Target, an OmpA-like domain-containing protein from Gammaproteobacteria: MHHIRFKWLAASCFLFFITGCSHVPPQPPPPKQYGEFCSQARECKFLTKLHKKKVVVSFYGDAIYLNVASDQLFEGRQTALTVKSADTMEAIADFLSCYQKITIKVTGYSGAFMTDAENQAYGKQQADAVVQYLWKACVHARMIYATSHSLPAGTKDYLVIETNKLP

Starting design, a 76-residue minibinder: QDGEYARIYFYRNKDGKKELVMYARVYENDDGTLDYTLYAPSSDGTPTIVRFQGVSFDEFLALVKLFLKSEGFELV

Backbone model:
Amino acid sequence: MHHIRFKWLAASCFLFFITGCSHVPPQPPPPKQYGEFCSQARECKFLTKLHKKKVVVSFYGDAIYLNVASDQLFEGRQTALTVKSADTMEAIADFLSCYQKITIKVTGYSGAFMTDAENQAYGKQQADAVVQYLWKACVHARMIYATSHSLPAGTKDYLVIETNKLP
Amino acid sequence: QDGEYARIYFYRNKDGKKELVMYARVYENDDGTLDYTLYAPSSDGTPTIVRFQGVSFDEFLALVKLFLKSEGFELV
Repeated sequence: MHHIRFKWLAASCFLFFITGCSHVPPQPPPPKQYGEFCSQARECKFLTKLHKKKVVVSFYGDAIYLNVASDQLFEGRQTALTVKSADTMEAIADFLSCYQKITIKVTGYSGAFMTDAENQAYGKQQADAVVQYLWKACVHARMIYATSHSLPAGTKDYLVIETNKLP
Repeated sequence: QDGEYARIYFYRNKDGKKELVMYARVYENDDGTLDYTLYAPSSDGTPTIVRFQGVSFDEFLALVKLFLKSEGFELV
């Protein structure tokens, strides 16, 4: 139900401007909200680093979603963050530290197994490793937890870090 | 102190009987503020660990309600 509202908002943002010979300032998307603890330049640096690490950042109303493929953070079907994940996790924590009064939900999406229950347990274990990292990194989350969703078998695993601003 | 400061238990009525659903451990920080760790049920049978920092008791309760709504546990 809540996802329908986000889809409508995203569709509205699709109706953009034309750049060309007649330079009217483009009608901007809704102003991007920079984190309270960071300058615009510093947050842009963190976003560039996230992009370089192939972490997809989406802004959707007050929510911020970070999407990362599980194989960037974990090896095989292991659930411990790898040494190679350190730069990516640091980039994620640095970006999230720009914000206060947020909740963080990490969802592990997995299609690695044949049953929903196995996928949910596996995805949740991966998400929990990310949650523990962010908690130890002192990200200013008022509430943080891990959950999971099962994907069709054979679908590539990924994680979504969803933040929401509290009133 | 690294130890547990208090516990909060959450119950529901099930067929006329009180049933423990989840509980939270409360920890006191050096500056007197409180952190909470909630151990909540999940659909996969393992507990969901929800961590809260820097919130008052009233804020904690409001966030627990938000968590339950977001995860579909409330009155289903």

The binder's fourth strand initially pairs with the target strand around I144, beside target M143 and Y145, which also meet the binder's helix. Target K124 and W135 face the site from a helix, while R142 and K105 add positive charge at its edges.

All structures and outcomes here are computed, so they are plausible predictions that no measurement has confirmed. Each step makes replacements in the binder and compares the result with the incumbent, the best design so far.

## Step 1: D35N and L63V

Together, D35N and L63V rank far worse than the starting design. The variant has no reliable pose to inspect. In the incumbent, binder D35 only grazes target W135, whereas L63, on the binder's helix, rests against target R142, M143 and L166. Valine is shorter and less suited to a helix, making L63V the likelier cause.

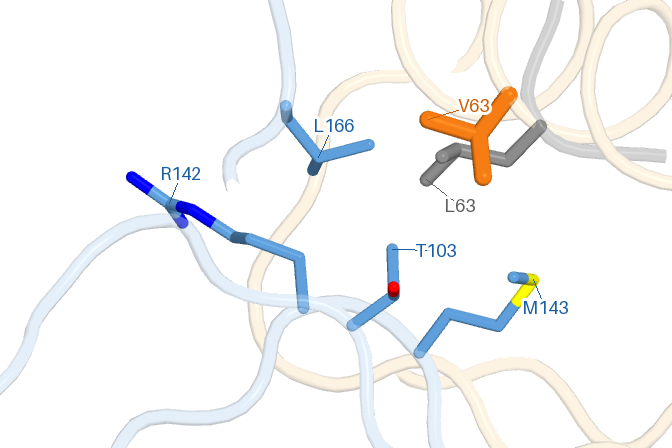
L63V near target T103, R142, M143 and L166, with the old side chain gray, the new one orange and target residues blue. Throughout, dashed lines are the polar contacts of just the one model drawn; the description keeps to bonds found in a majority of the models.

## Step 2: F52M and F67L

The pair F52M and F67L is predicted to impair binding. Binder position 52, on the fourth strand, still touches target M143, and helix position 67 still touches target M143 and Y145. With the partners unchanged, the contacts do not explain the loss, though the new side chains may fit the surface less closely.

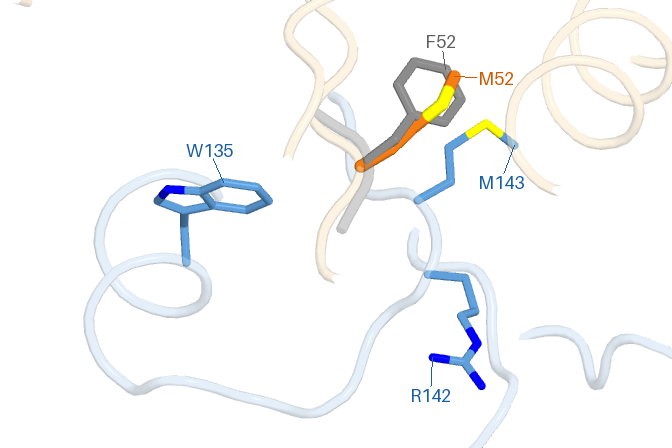
F52M beside target W135, R142 and M143.

## Step 3: V55A and E71G

With V55A and E71G, the design is predicted to bind far worse. No dependable pose emerges. In the incumbent, binder loop residue V55 leans on target R142, while helix residue E71 forms a salt bridge with target K105 and hydrogen bonds to Y145 and T147. Glycine cannot make those side-chain interactions and tends to destabilize helices, although trimming V55 may also contribute.

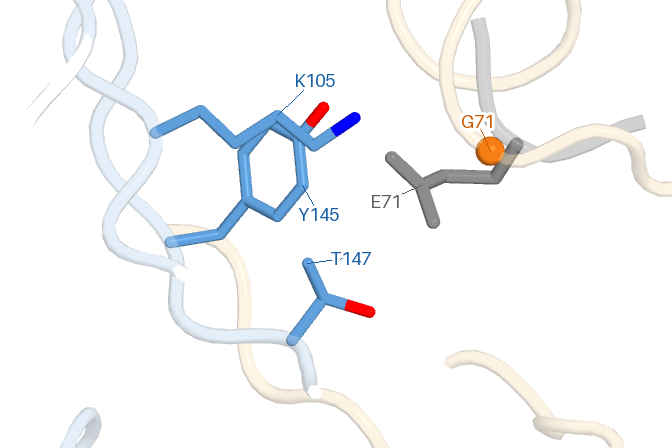
E71G laid onto the earlier design's pose, near target K105, Y145 and T147.

## Step 4: T46L and R51Y

T46L and R51Y are predicted to improve binding, and this variant becomes the incumbent. In the binder's loop, leucine gives up threonine's side-chain hydrogen bond to target K124 but keeps the backbone one and lies against target Q120 and K124. On the fourth strand, tyrosine preserves arginine's contact with target W135 and backbone pairing with I144, adding packing against V131 and I144 and a hydrogen bond to Q132.

An aromatic ring with a polar tip seems well suited to this largely nonpolar patch. The pose also shifts, letting binder S42 and D44 hydrogen-bond to target T147, and D44 to the backbone of target S148.

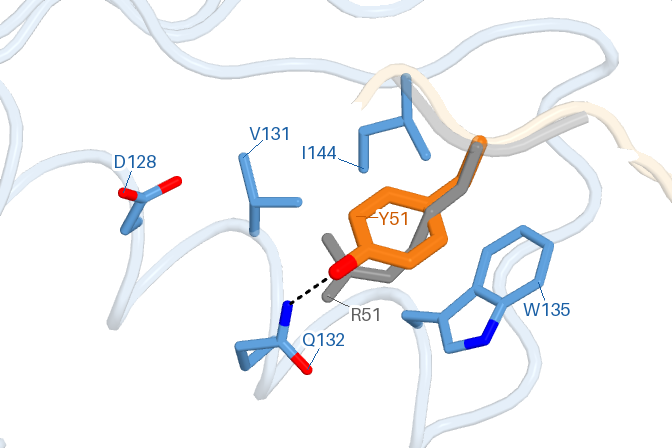
R51Y among target D128, V131, Q132, W135 and I144.

## Step 5: D44E and Y51F

Combining D44E with Y51F is predicted to be strongly deleterious. Binder D44 has a salt bridge to target K124 and hydrogen bonds to T147 and S148; the longer glutamate loses these and only touches target Q120. Phenylalanine keeps the packing at binder position 51 but lacks the hydroxyl that bonds to target Q132. Either polar loss could matter.

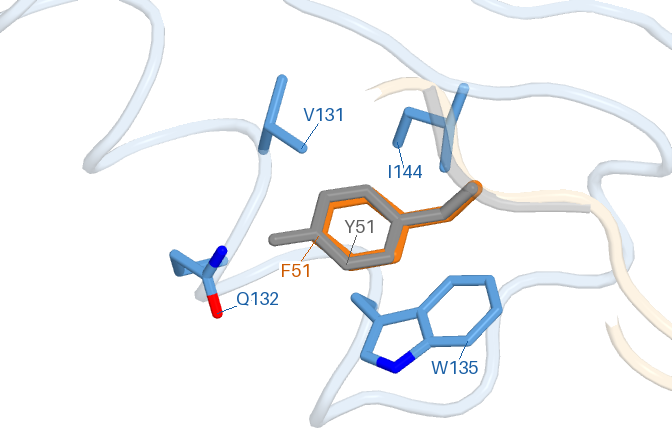
Y51F near target V131, Q132, W135 and I144, with the old binder laid onto the new pose.

## Step 6: F67Y and F73L

The variant carrying F67Y and F73L ranks better and takes over as incumbent. Binder Y67 sits against target M143 and Y145 just as phenylalanine does, and loop position 73 has no lasting target contact with either residue. The pose moves, and binder S42 and P47 lose hydrogen bonds to target K124. These contacts leave the gain unexplained.

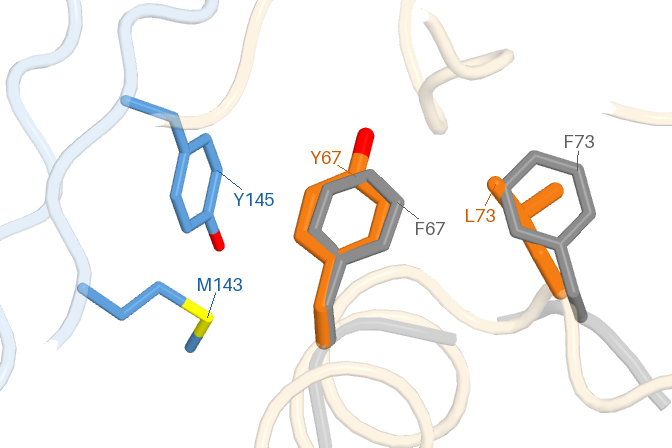
F67Y and F73L, with target M143 and Y145 drawn and the old binder laid onto the new pose.

## Step 7: L46S and L63A

L46S and L63A are predicted to impair binding severely. Serine hydrogen-bonds to target K124 but gives up leucine's packing against Q120 and K124, and alanine scarcely reaches target M143 and L166. In the shifted pose, binder D44 also loses its bonds to target T147 and the S148 backbone. New hydrogen bonds elsewhere apparently cannot make up for this and the lost nonpolar bulk.

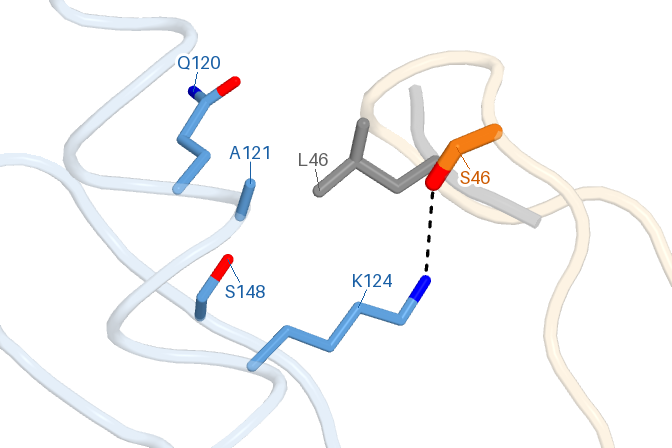
L46S near target Q120, A121, K124 and S148.

## Step 8: L20Q and V76I

The replacements L20Q and V76I are predicted to be neutral, so the incumbent stays. Neither binder position, one on the second strand and one at the chain's end, holds a consistent target contact before or after. That fits the unchanged outcome, even though the pose moves.

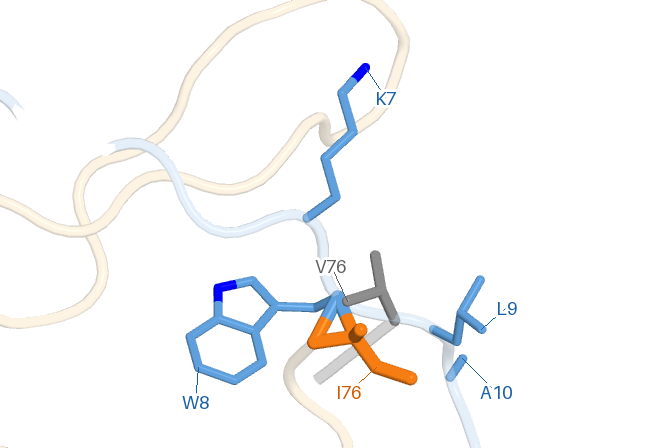
V76I near target K7, W8, L9 and A10, with the old binder laid onto the new pose.

## Step 9: D44E and P47A

Paired with P47A, D44E ranks worse than the incumbent. This time glutamate keeps the salt bridge to target K124 and the hydrogen bond to T147, but again loses S148. Binder A47 gains a backbone bond to target K124, while binder T48 comes away from target Y145. Both glutamate variants suggest that aspartate's shorter reach matters, though removing proline may also loosen the loop.

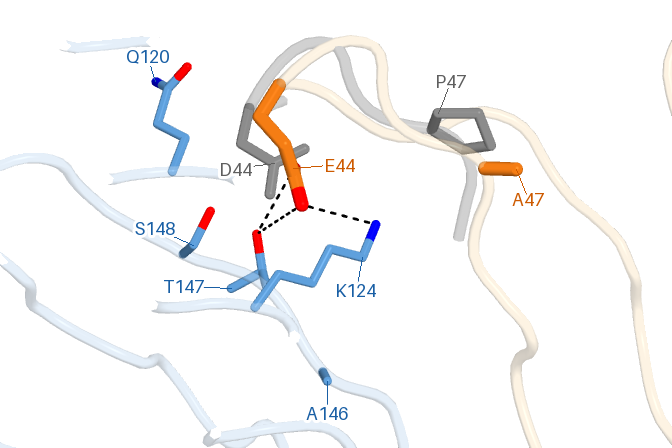
D44E and P47A beside target Q120, K124, A146, T147 and S148.

## Step 10: Y27F and G54D

Y27F with G54D ranks about level with the incumbent and is not kept. Binder position 27, on the second strand, stays clear of the target. In the loop after the fourth strand, D54 gains a salt bridge and a backbone hydrogen bond to target R142, and binder Q53 bonds to the backbone of target V139 and A141. Added contacts need not pay off, perhaps because charged groups must shed water to pair.

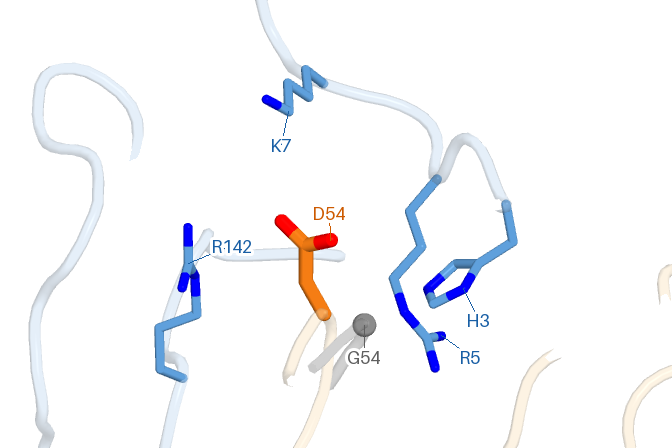
G54D with target H3, R5, K7 and R142.

## Step 11: L46Y and F52Y

A design with L46Y and F52Y is predicted to bind worse. Binder Y46 reaches target A121 and the backbone of A117 but loses leucine's packing on Q120 and K124, and binder D44 lets go of target T147 as the pose shifts. Binder Y52 still meets target M143. The larger ring at 46 may displace the loop, or the new hydroxyl at 52 may sit poorly in nonpolar surroundings.

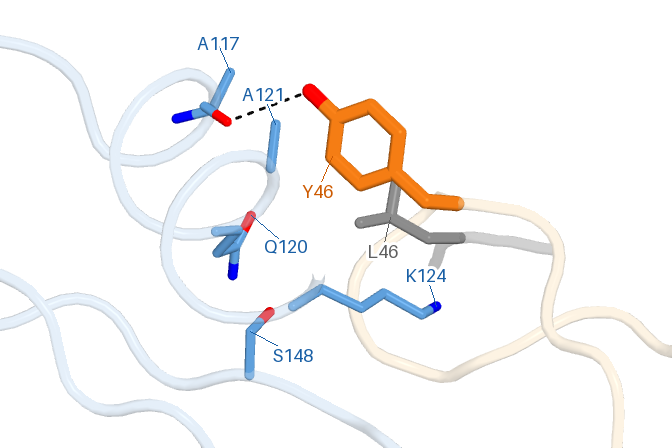
L46Y among target A117, Q120, A121, K124 and S148.

## Step 12: K18E and G54D

Introducing K18E and G54D leaves predicted binding about the same, and the incumbent stands. On the binder's second strand, the reversed charge creates a salt bridge to target R5. Binder D54 bonds to target R142 only through its backbone, while binder E59 loses its salt bridge to that arginine. The gains and losses may cancel.

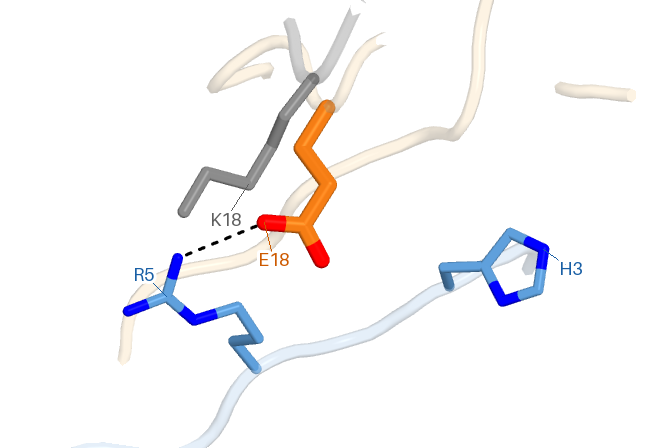
K18E near target H3 and R5.

## Step 13: G3A, I8V, S42T and D44M

As a group, G3A, I8V, S42T and D44M are predicted to be deleterious. Binder positions 3, 8 and 42 touch the target lightly at most, before and after. Methionine at 44 meets only target Q120, forfeiting aspartate's bonds to K124, T147 and S148, and binder L46 and T48 also lose contacts. D44M is the likeliest cause, since a nonpolar side chain cannot sustain that polar network.

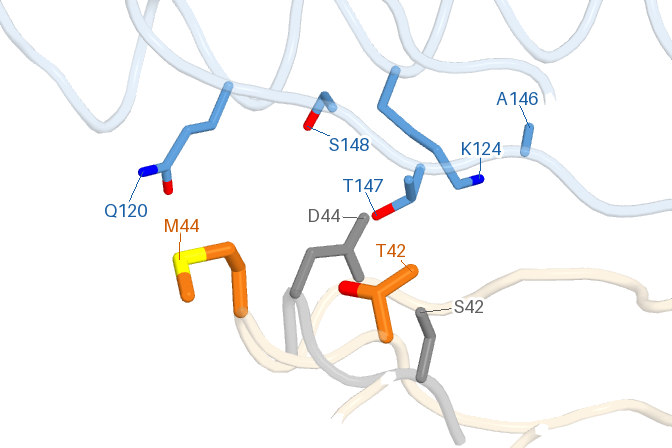
D44M and S42T near target Q120, K124, A146, T147 and S148.

## Step 14: Y51R and Y67F

Y51R and Y67F restore two starting residues, and the result ranks worse. Arginine keeps target W135 and the backbone pairing with I144 but loses V131 and Q132. Binder D44 also loses its bonds to target T147 and the S148 backbone. Position 67 keeps its partners, so the visible losses point to Y51, without proving it solely responsible.

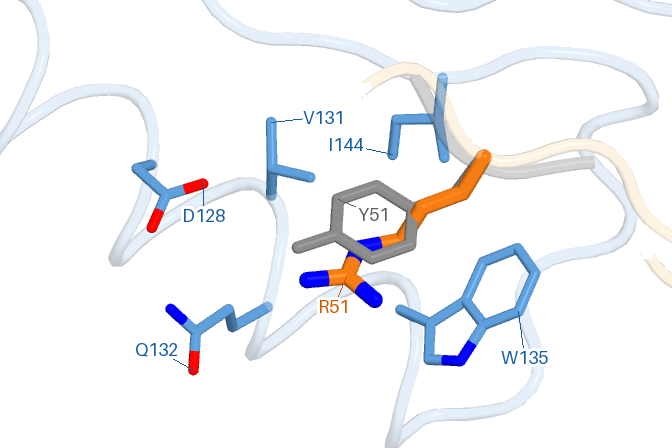
Y51R among target D128, V131, Q132, W135 and I144.

## Step 15: K18E, Y27F, F52I and G54D

Together, K18E, Y27F, F52I and G54D are predicted to be beneficial, and all four enter the new incumbent. Binder E18 forms a salt bridge with target K7, and D54 with target R142. Binder I52 keeps the contact with target M143, and F27 remains away from the target. In the adjusted pose, binder E59 loses its salt bridge to target R142 and L46 its backbone bond to target K124.

The neutral results of steps 10 and 12 make F52I a tempting explanation, as branched isoleucine suits a strand. It is never tested alone, however, so the gain may need the combination.

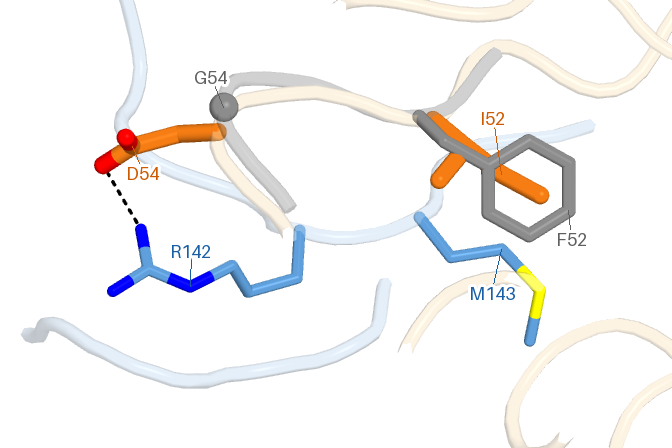
F52I and G54D beside target R142 and M143, with the old binder laid onto the new pose.

## Step 16: G3P, E28K, D35N and L75E

The set G3P, E28K, D35N and L75E is predicted to be neutral and is not carried forward. Binder positions 3, 28 and 35 make no persistent target contact, and L75E removes a contact with target W8 at no apparent cost. That D35N is tolerated here strengthens the suspicion of L63V in step 1.

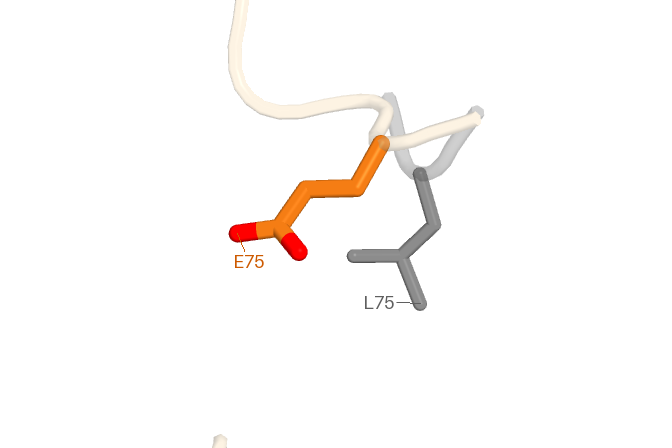
L75E, with the old binder laid onto the new pose and no target residue close enough to draw.

## Step 17: Y5K, F10K, R12E and N13I

With Y5K, F10K, R12E and N13I, the design ranks about the same, leaving the incumbent in place. All four lie on the binder's first strand, where only F10 has regular target partners, F6 and W8. Lysine loses both, which suggests that this packing is dispensable.

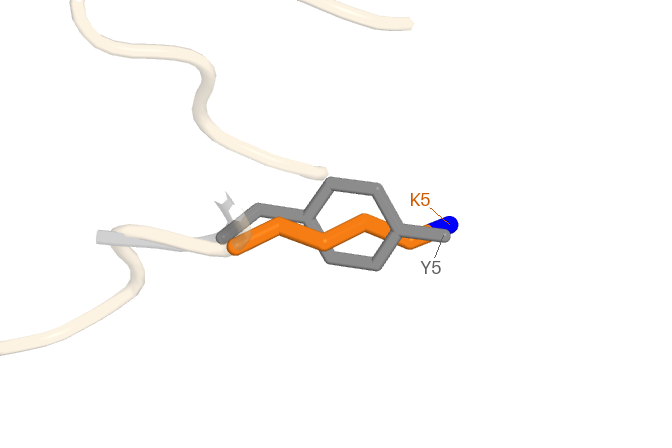
Y5K, with the old binder laid onto the new pose and no target residue near enough to show.

## What the predictions favor

The best design overall comes from step 15 and carries K18E, Y27F, T46L, R51Y, F52I, G54D, F67Y and F73L. It ranks far better than the start, and its interface is modelled with confidence.

Final design: QDGEYARIYFYRNKDGKEELVMYARVFENDDGTLDYTLYAPSSDGLPTIVYIQDVSFDEFLALVKLYLKSEGLELV

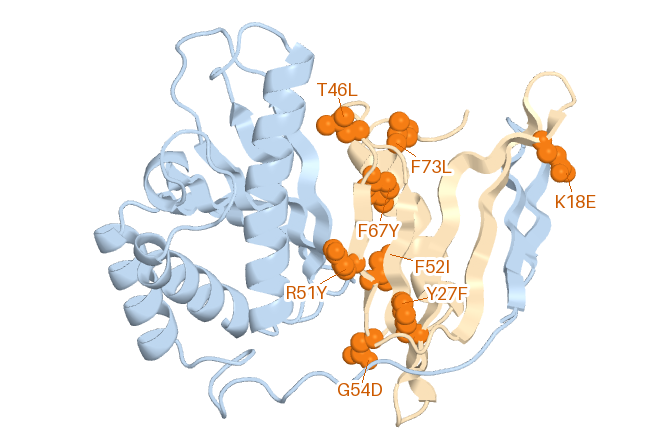
The whole final complex, with the target pale blue, the binder pale orange and side chains that differ from the start as orange spheres.

The predictions favor a binder strand paired with target R142 to I144, with nonpolar side chains covering target M143 and Y145. Binder V50, I52, L63 and Y67 provide that cover. At binder position 51, they favor tyrosine, whose ring meets target V131 and W135 while its hydroxyl reaches Q132.

Near target K124, the preferred binder loop has a short acid at 44, which also bonds to target T147 and S148, and leucine at 46. Binder E71, facing target K105, appears worth keeping. Acids at binder positions 18 and 54 complement target K7 and R142, but improve the ranking only alongside other replacements. The final binder's first strand also pairs with target H2 to F6, although the nearby packing on target W8 seems to count for little.

The predictions argue against shrinking binder L63, lengthening or neutralizing D44, replacing Y51 with phenylalanine or arginine, putting serine or tyrosine at 46, and removing the side chain of E71. Each of these is tested in combination, so the firmest lessons are those that recur, at positions 44, 51 and 63.